Target, a PI31 proteasome regulator N-terminal domain-containing protein from Pteromalinae (possibly a single domain of it): MSTPYFAEDSNALALAPILKNTVDRLAVDADKYDYIMAFFIAIMAEGGYRVMCLYNKDTETWSTELTTIPPCWKSEGKSTYRVDFLQFKRTNAGIRLIAIPMGDWIVLNLMSKEDYINIKTRSIAVNVTKYVNMHNKELGKFWHLKDLAMKFKNNLLAPLHSEIMMVIGVASPSLIGIPDEIRQNICRMLDTKSRTNLEKSCSFKKT

Starting design, a 66-residue minibinder: SELEELEEQLEDIEDIIKMFEEYIEELEKNPGEPLAEEIIEFLEIQKAVFEVQKDYVEKQIAEAKS

Here is the predicted structure of the unmutated complex.
């Protein structure tokens, strides 16, 4: 199996580089909540939202890194996470993720950083142990990430992003559909190329 | 072999990046195309993700050859 391209396609055998780069920044004593939060940071970056500390306001430039673990992302003596993101192309548009561990569950709250009167905070709870197994060493702590990505994107990120874009007067609903179609075509190309490469590695004798 | 798989993956990544660049170029040639700016923005975001993957695979290839 080739190295996955998107964080959601990561599995116990291989991490997509964007997710691996994020996880490699975790502290040695990182727990299951740190791991699932690293996944959400990677998903946000793939959606065009990068951790705010990667943007330098003084120089108006982005870091070359797409993801990082922001300093002080957890309050001292507490488990609550706060991660602020900015849109890559519109640094005046931002999203805040507040995550609250509760036993095997984590409650995720996604909201606009800007005070838009008609944009509500969106929330879900997910079972962390369904997606993160801390008994695996090194790579492969993650399970079922496609399901987790679908929950995060469909319930939180996509609807919030759409509301933000409508308020700032950018893009119609049809643009969002077109990008998804292009992504699916890319995945089909990769599947076809991988199948073709497998055939190259096998001896094929023609009559 | 691991090196052959990495080189095949790098080729796939480069093909995808080239496809993004070609789509962007086509949209830039047709500035009247509806939603062109928004589609270009999306393509640039996805291209950046694949460039991270390219850098990773290039590092792995270099390590496998050393």

The binder's two helices lie across a site that includes the target's N-terminal loop (Tyr5, Phe6), helical Pro17, Lys20 and Glu46, loop residues Leu66, Lys89 and Arg90, and a hydrophobic stretch from Leu175 to Leu190. The second helix makes most of the starting contacts. None of these binders has been made or assayed, so every structure and binding effect here is a prediction.

The sequence containing Y56M is predicted to bind the target more loosely. Tyr56, on the binder's second helix, rests against target Pro17 and Lys20, and the methionine mutant has no reliable modelled pose. A flat ring probably covers proline and the aliphatic part of lysine better than a flexible chain does. The starting design remains the parent sequence.

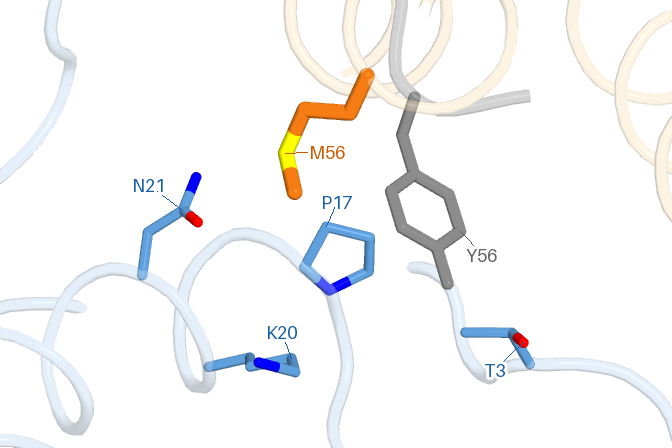
Y56M near target Thr3, Pro17, Lys20 and Asn21, with the old side chain gray, the new one orange and target residues blue. These views use one predicted model apiece and draw its polar contacts as dashes; only those that persist from model to model count as bonds in the text.

L35R leaves predicted binding essentially unchanged. In the binder's connecting loop, Leu35 packs against target Leu175, whereas arginine hydrogen-bonds to Ser174. The polar contact may simply offset the lost hydrophobic one, and the substitution is not kept.

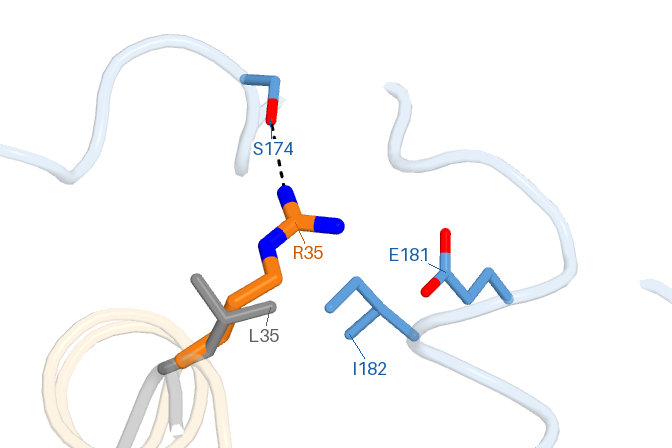
L35R with target Ser174, Glu181 and Ile182, the old binder superposed on the new pose.

Binding to the target after Q9I is predicted to fall. Gln9, on the binder's first helix, only grazes target Thr3 and Tyr5, yet the mutant cannot be placed with confidence. So light a contact does not explain the loss, and glutamine stays.

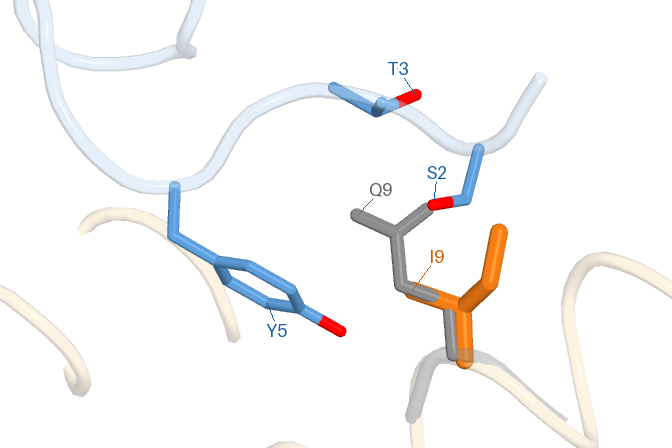
Q9I with target Ser2, Thr3 and Tyr5, the mutant superposed on the earlier pose.

With E11W+I16F+L35T installed, the design is expected to be an inferior binder. In the parent sequence, Glu11 has no stable target contact, Ile16 meets target Leu190, and Leu35 meets target Leu175. The mutant has no dependable pose, and no single substitution can be blamed. All three are dropped.

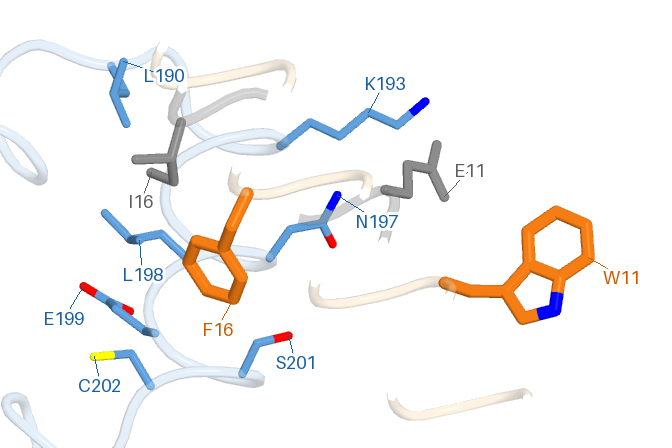
I16F and E11W near target Leu190, Lys193, Asn197, Leu198 and Ser201.

The sequence containing I16K is predicted to bind about as tightly as the parent sequence. The pose shifts, so that this first-helix position leaves target Leu190 and lies against Tyr5, which also gains a hydrogen bond from binder Asp12. The new contacts appear to balance the old, and Ile16 is retained.

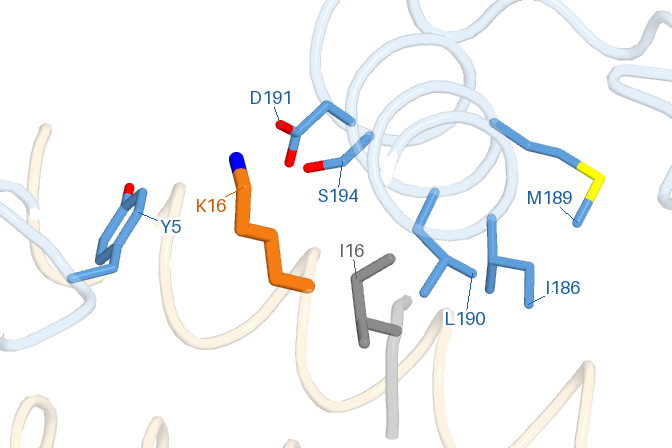
I16K with target Tyr5, Ile186, Met189 and Leu190.

I39F makes little difference to computed binding. Ile39, on the second helix, just brushes target Leu175, while phenylalanine reaches Pro179 and Ile182. Elsewhere, binder Ile16 meets target Tyr5, binder Phe42 meets target Ile178, and binder Tyr23 hydrogen-bonds to target Asn185. The added contacts bring no clear benefit, and the parent sequence stands.

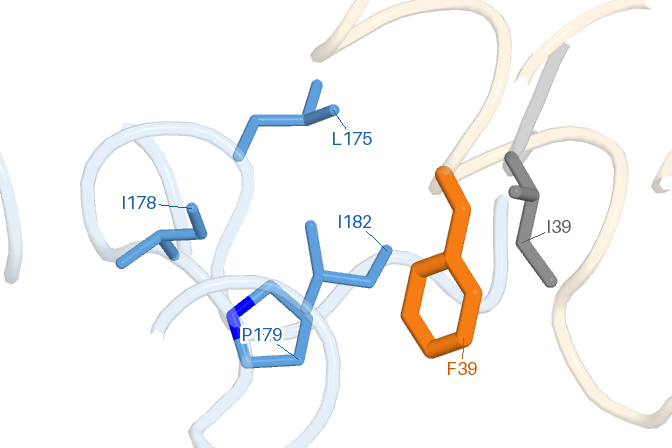
I39F with target Leu175, Ile178, Pro179 and Ile182.

Predicted binding after F42I is reduced. Phe42, on the second helix, makes only glancing contact with target Ile182, but without it the model finds no convincing pose. The ring may fill space beside the hydrophobic stretch that a shorter, branched side chain cannot. Phenylalanine is kept.

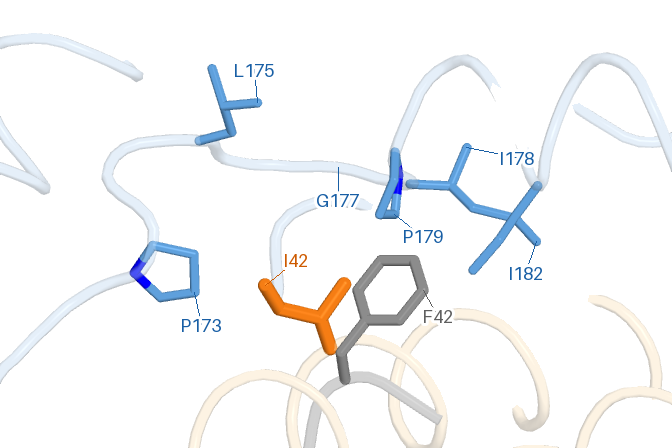
F42I with target Pro173, Leu175, Ile178 and Ile182.

With L35H+E41D+Q46K installed, the design is predicted to be a superior binder. His35 gives up leucine's packing on target Leu175 and only skims Ser172. On the second helix, Asp41 preserves glutamate's packing on target Lys89 and its salt bridge to Arg90, while Lys46 preserves glutamine's hydrogen bond to the backbone of target Glu46. A positive charge near that acidic residue could help, but the contacts show no obvious gain and the substitutions cannot be credited separately. This mutant becomes the parent sequence.

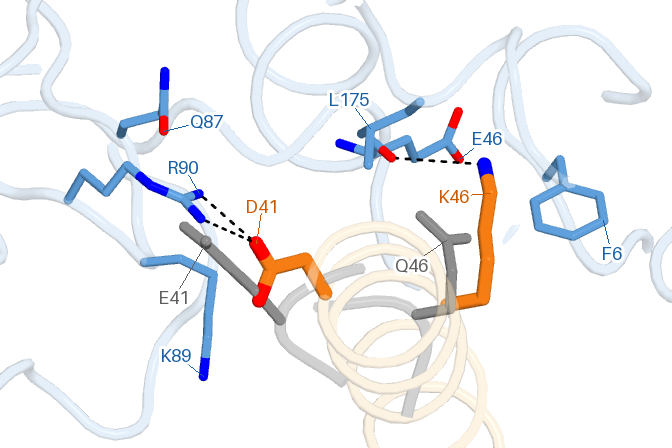
E41D and Q46K with target Phe6, Glu46, Lys89 and Arg90.

The sequence containing F42Y binds with about the same tightness in the prediction. Binder Phe42 now lies against target Ile178, and tyrosine does likewise. Together with the isoleucine result, this suggests that the ring matters and an added hydroxyl is merely tolerated. The parent sequence is unchanged.

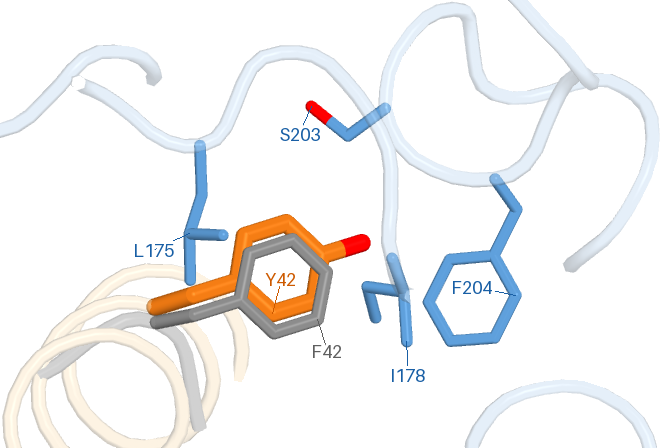
F42Y with target Leu175, Ile178, Ser203 and Phe204.

D12N+I39L+L43V leaves modelled binding much as it was. Binder position 12 trades faint contact with target Lys193 and Asn197 for faint contact with Tyr5. Leu39 keeps target Ile182 but loses Ile178, and the shorter Val43 no longer holds target Ile186, which binder Phe20 also leaves. Either this packing is dispensable or the effects cancel, and the set is not adopted.

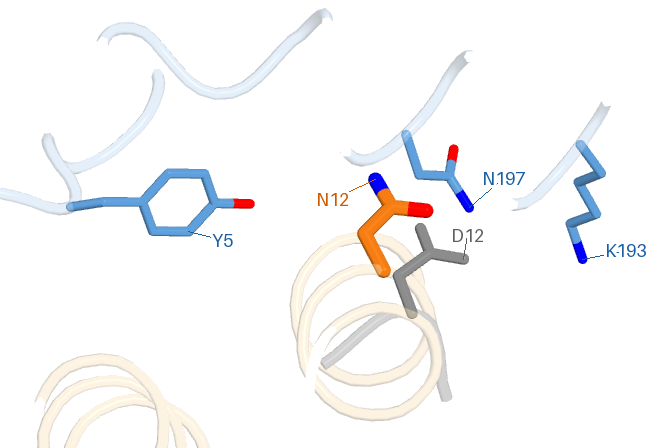
D12N with target Tyr5, Lys193 and Asn197.

Binding to the target after Y23L is predicted to improve. On the binder's first helix, Tyr23 packs against target Ile186, while leucine contacts both Ile186 and Met189. The pose shifts: binder Met19 moves from target Met189 to Leu198, binder Glu26 meets Met189, binder Ile16 reaches target Tyr5, and binder Phe20 leaves Ile186. A smaller, wholly nonpolar side chain probably lets the helix settle better on this hydrophobic surface. Y23L joins the parent sequence.

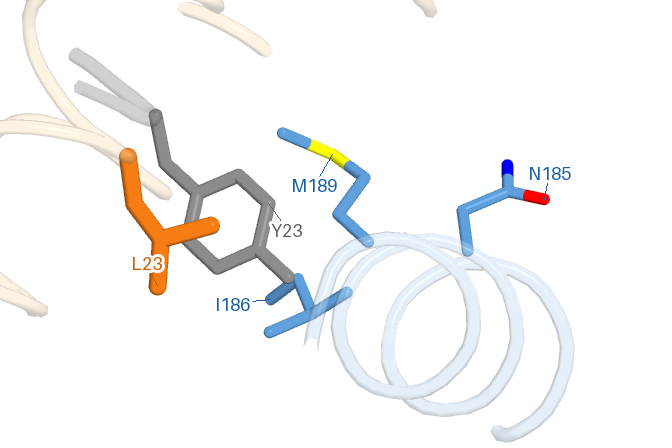
Y23L with target Asn185, Ile186 and Met189.

With V52L installed, the design is expected to be a poorer binder. Val52, on the second helix, sits against target Pro17 and Leu66. Leucine keeps both and adds Ile18, while binder Ile16 picks up target Ser201 and binder Lys46 picks up target Phe6. These gains do not account for the decline, though the larger side chain may crowd a spot that valine already fills. Valine stays.

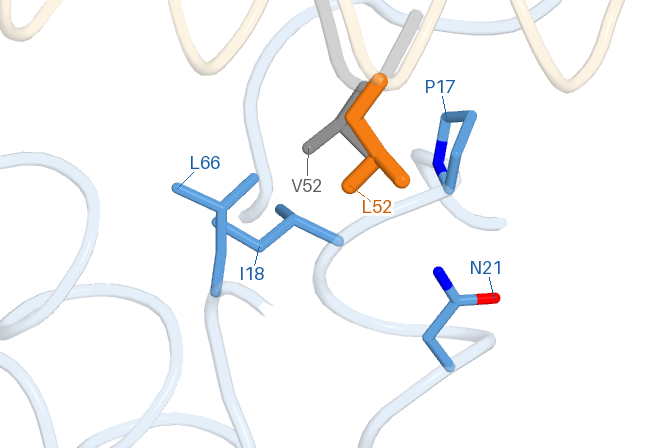
V52L with target Pro17, Ile18, Asn21 and Leu66.

The sequence containing Q9L is predicted to bind much more loosely. Binder Gln9 lightly touches target Ser2 and Thr3, whereas leucine packs against Thr3 and Tyr5. New contacts form between binder Asp12, Ile16 and Ala48 and target Tyr5, Ser201 and Phe88, respectively. However, the second helix loses Glu37's salt bridge to target Arg90, Asp41's packing on Lys89 and Ile45's packing on Gly48. Local packing seems to come at the expense of distant contacts. Since isoleucine also fares badly, position 9 probably suits a polar side chain, and it remains glutamine.

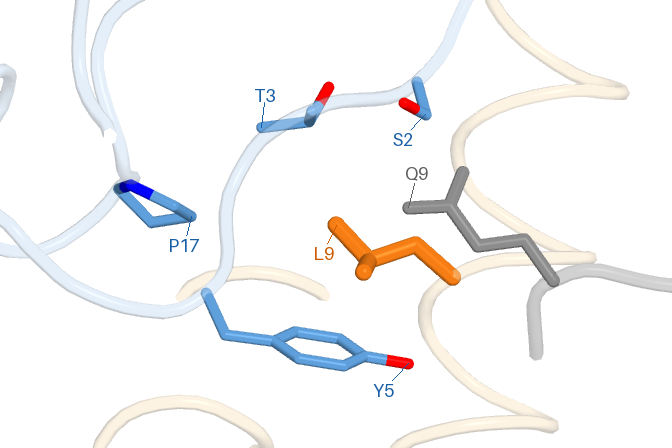
Q9L with target Ser2, Thr3, Tyr5 and Pro17.

Q53N greatly strengthens predicted binding. Both amides pack against target Tyr5 and Pro17 from the second helix, but glutamine hydrogen-bonds to the backbone of Thr3 and the shorter asparagine to that of Tyr5. Binder Gln9 now takes over the Thr3 backbone and packs against Thr3 and Tyr5, while binder Ile16 leaves Tyr5. The shorter side chain appears to make room for both helices to hold the target's N-terminal loop. This mutant is the new parent sequence.

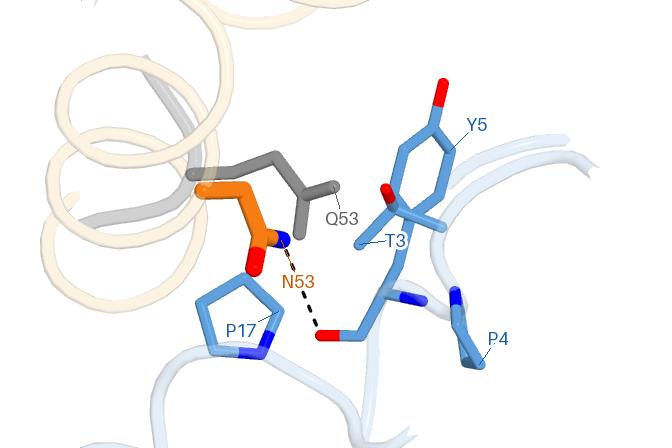
Q53N with target Thr3, Pro4, Tyr5 and Pro17.

Predicted binding after N53K is sharply reduced. Lysine still packs against target Tyr5 and Pro17, but its hydrogen bond goes to the Thr3 backbone, as glutamine's did. Binder Gln9 loses its hydrogen bond and its packing on that loop, although binder Phe20 gains target Leu198. This supports the inference that a long side chain at position 53 competes with Gln9. Asparagine is retained.

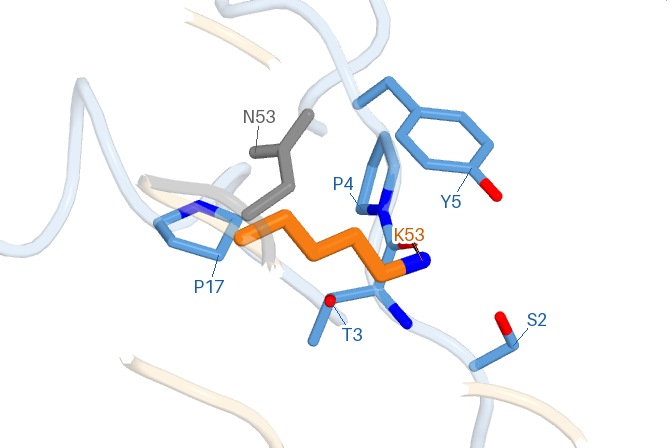
N53K with target Ser2, Thr3, Tyr5 and Pro17.

With Y56R installed, the design is predicted to be an inferior binder. Binder Tyr56 now spans target Thr3, Pro17 and Lys20. Arginine keeps only Pro17, and binder Gln9 also loses its packing on Thr3. Positive charge may be unwelcome beside Lys20, but neutral methionine also does worse here, so loss of the ring is the likelier common cause. Tyrosine stays.

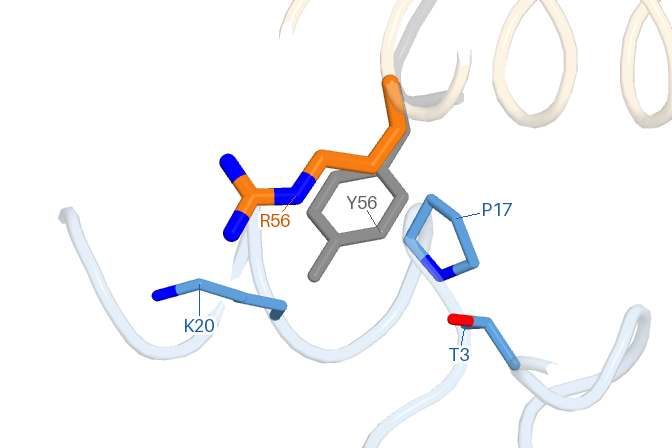
Y56R with target Thr3, Pro17 and Lys20.

The best design carries Y23L+L35H+E41D+Q46K+Q53N, has a confidently modelled interface, and is predicted to bind far better than the starting design.

Final sequence: SELEELEEQLEDIEDIIKMFEELIEELEKNPGEPHAEEIIDFLEIKKAVFEVNKDYVEKQIAEAKS

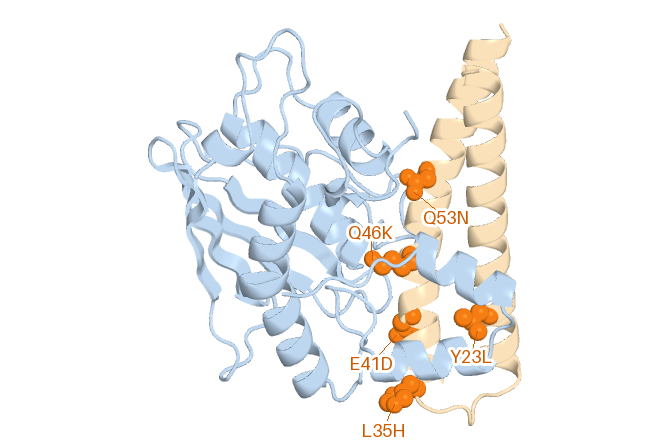
The whole final complex, with the target pale blue, the binder pale orange and the side chains that differ from the start as orange spheres.

The predictions favor a binder that holds the target's N-terminal loop with amides of the right length: Asn53 bonded to the Tyr5 backbone and Gln9 bonded to Thr3. Around them, binder Ile13 and Phe50 pack against target Tyr5, a compact Val52 fits between target Pro17 and Leu66, and aromatic Tyr56 covers target Thr3, Pro17 and Lys20. Along the hydrophobic stretch, they favor leucine at binder position 23 against target Ile186, Met189 and Leu190, and an aromatic ring at 42 against target Ile178. Binder Asp41 and Glu44 supply acidic partners for target Arg90 and Lys89, though neither is tested alone. Binder positions 16, 35 and 39 accept some variation.

The predictions disfavor branched hydrophobic residues at binder position 9, isoleucine at 42, leucine at 52, long side chains at 53, and flexible replacements for the ring at 56. Extra packing alone is a poor guide on this target, since several mutants gain contacts with no improvement in predicted binding.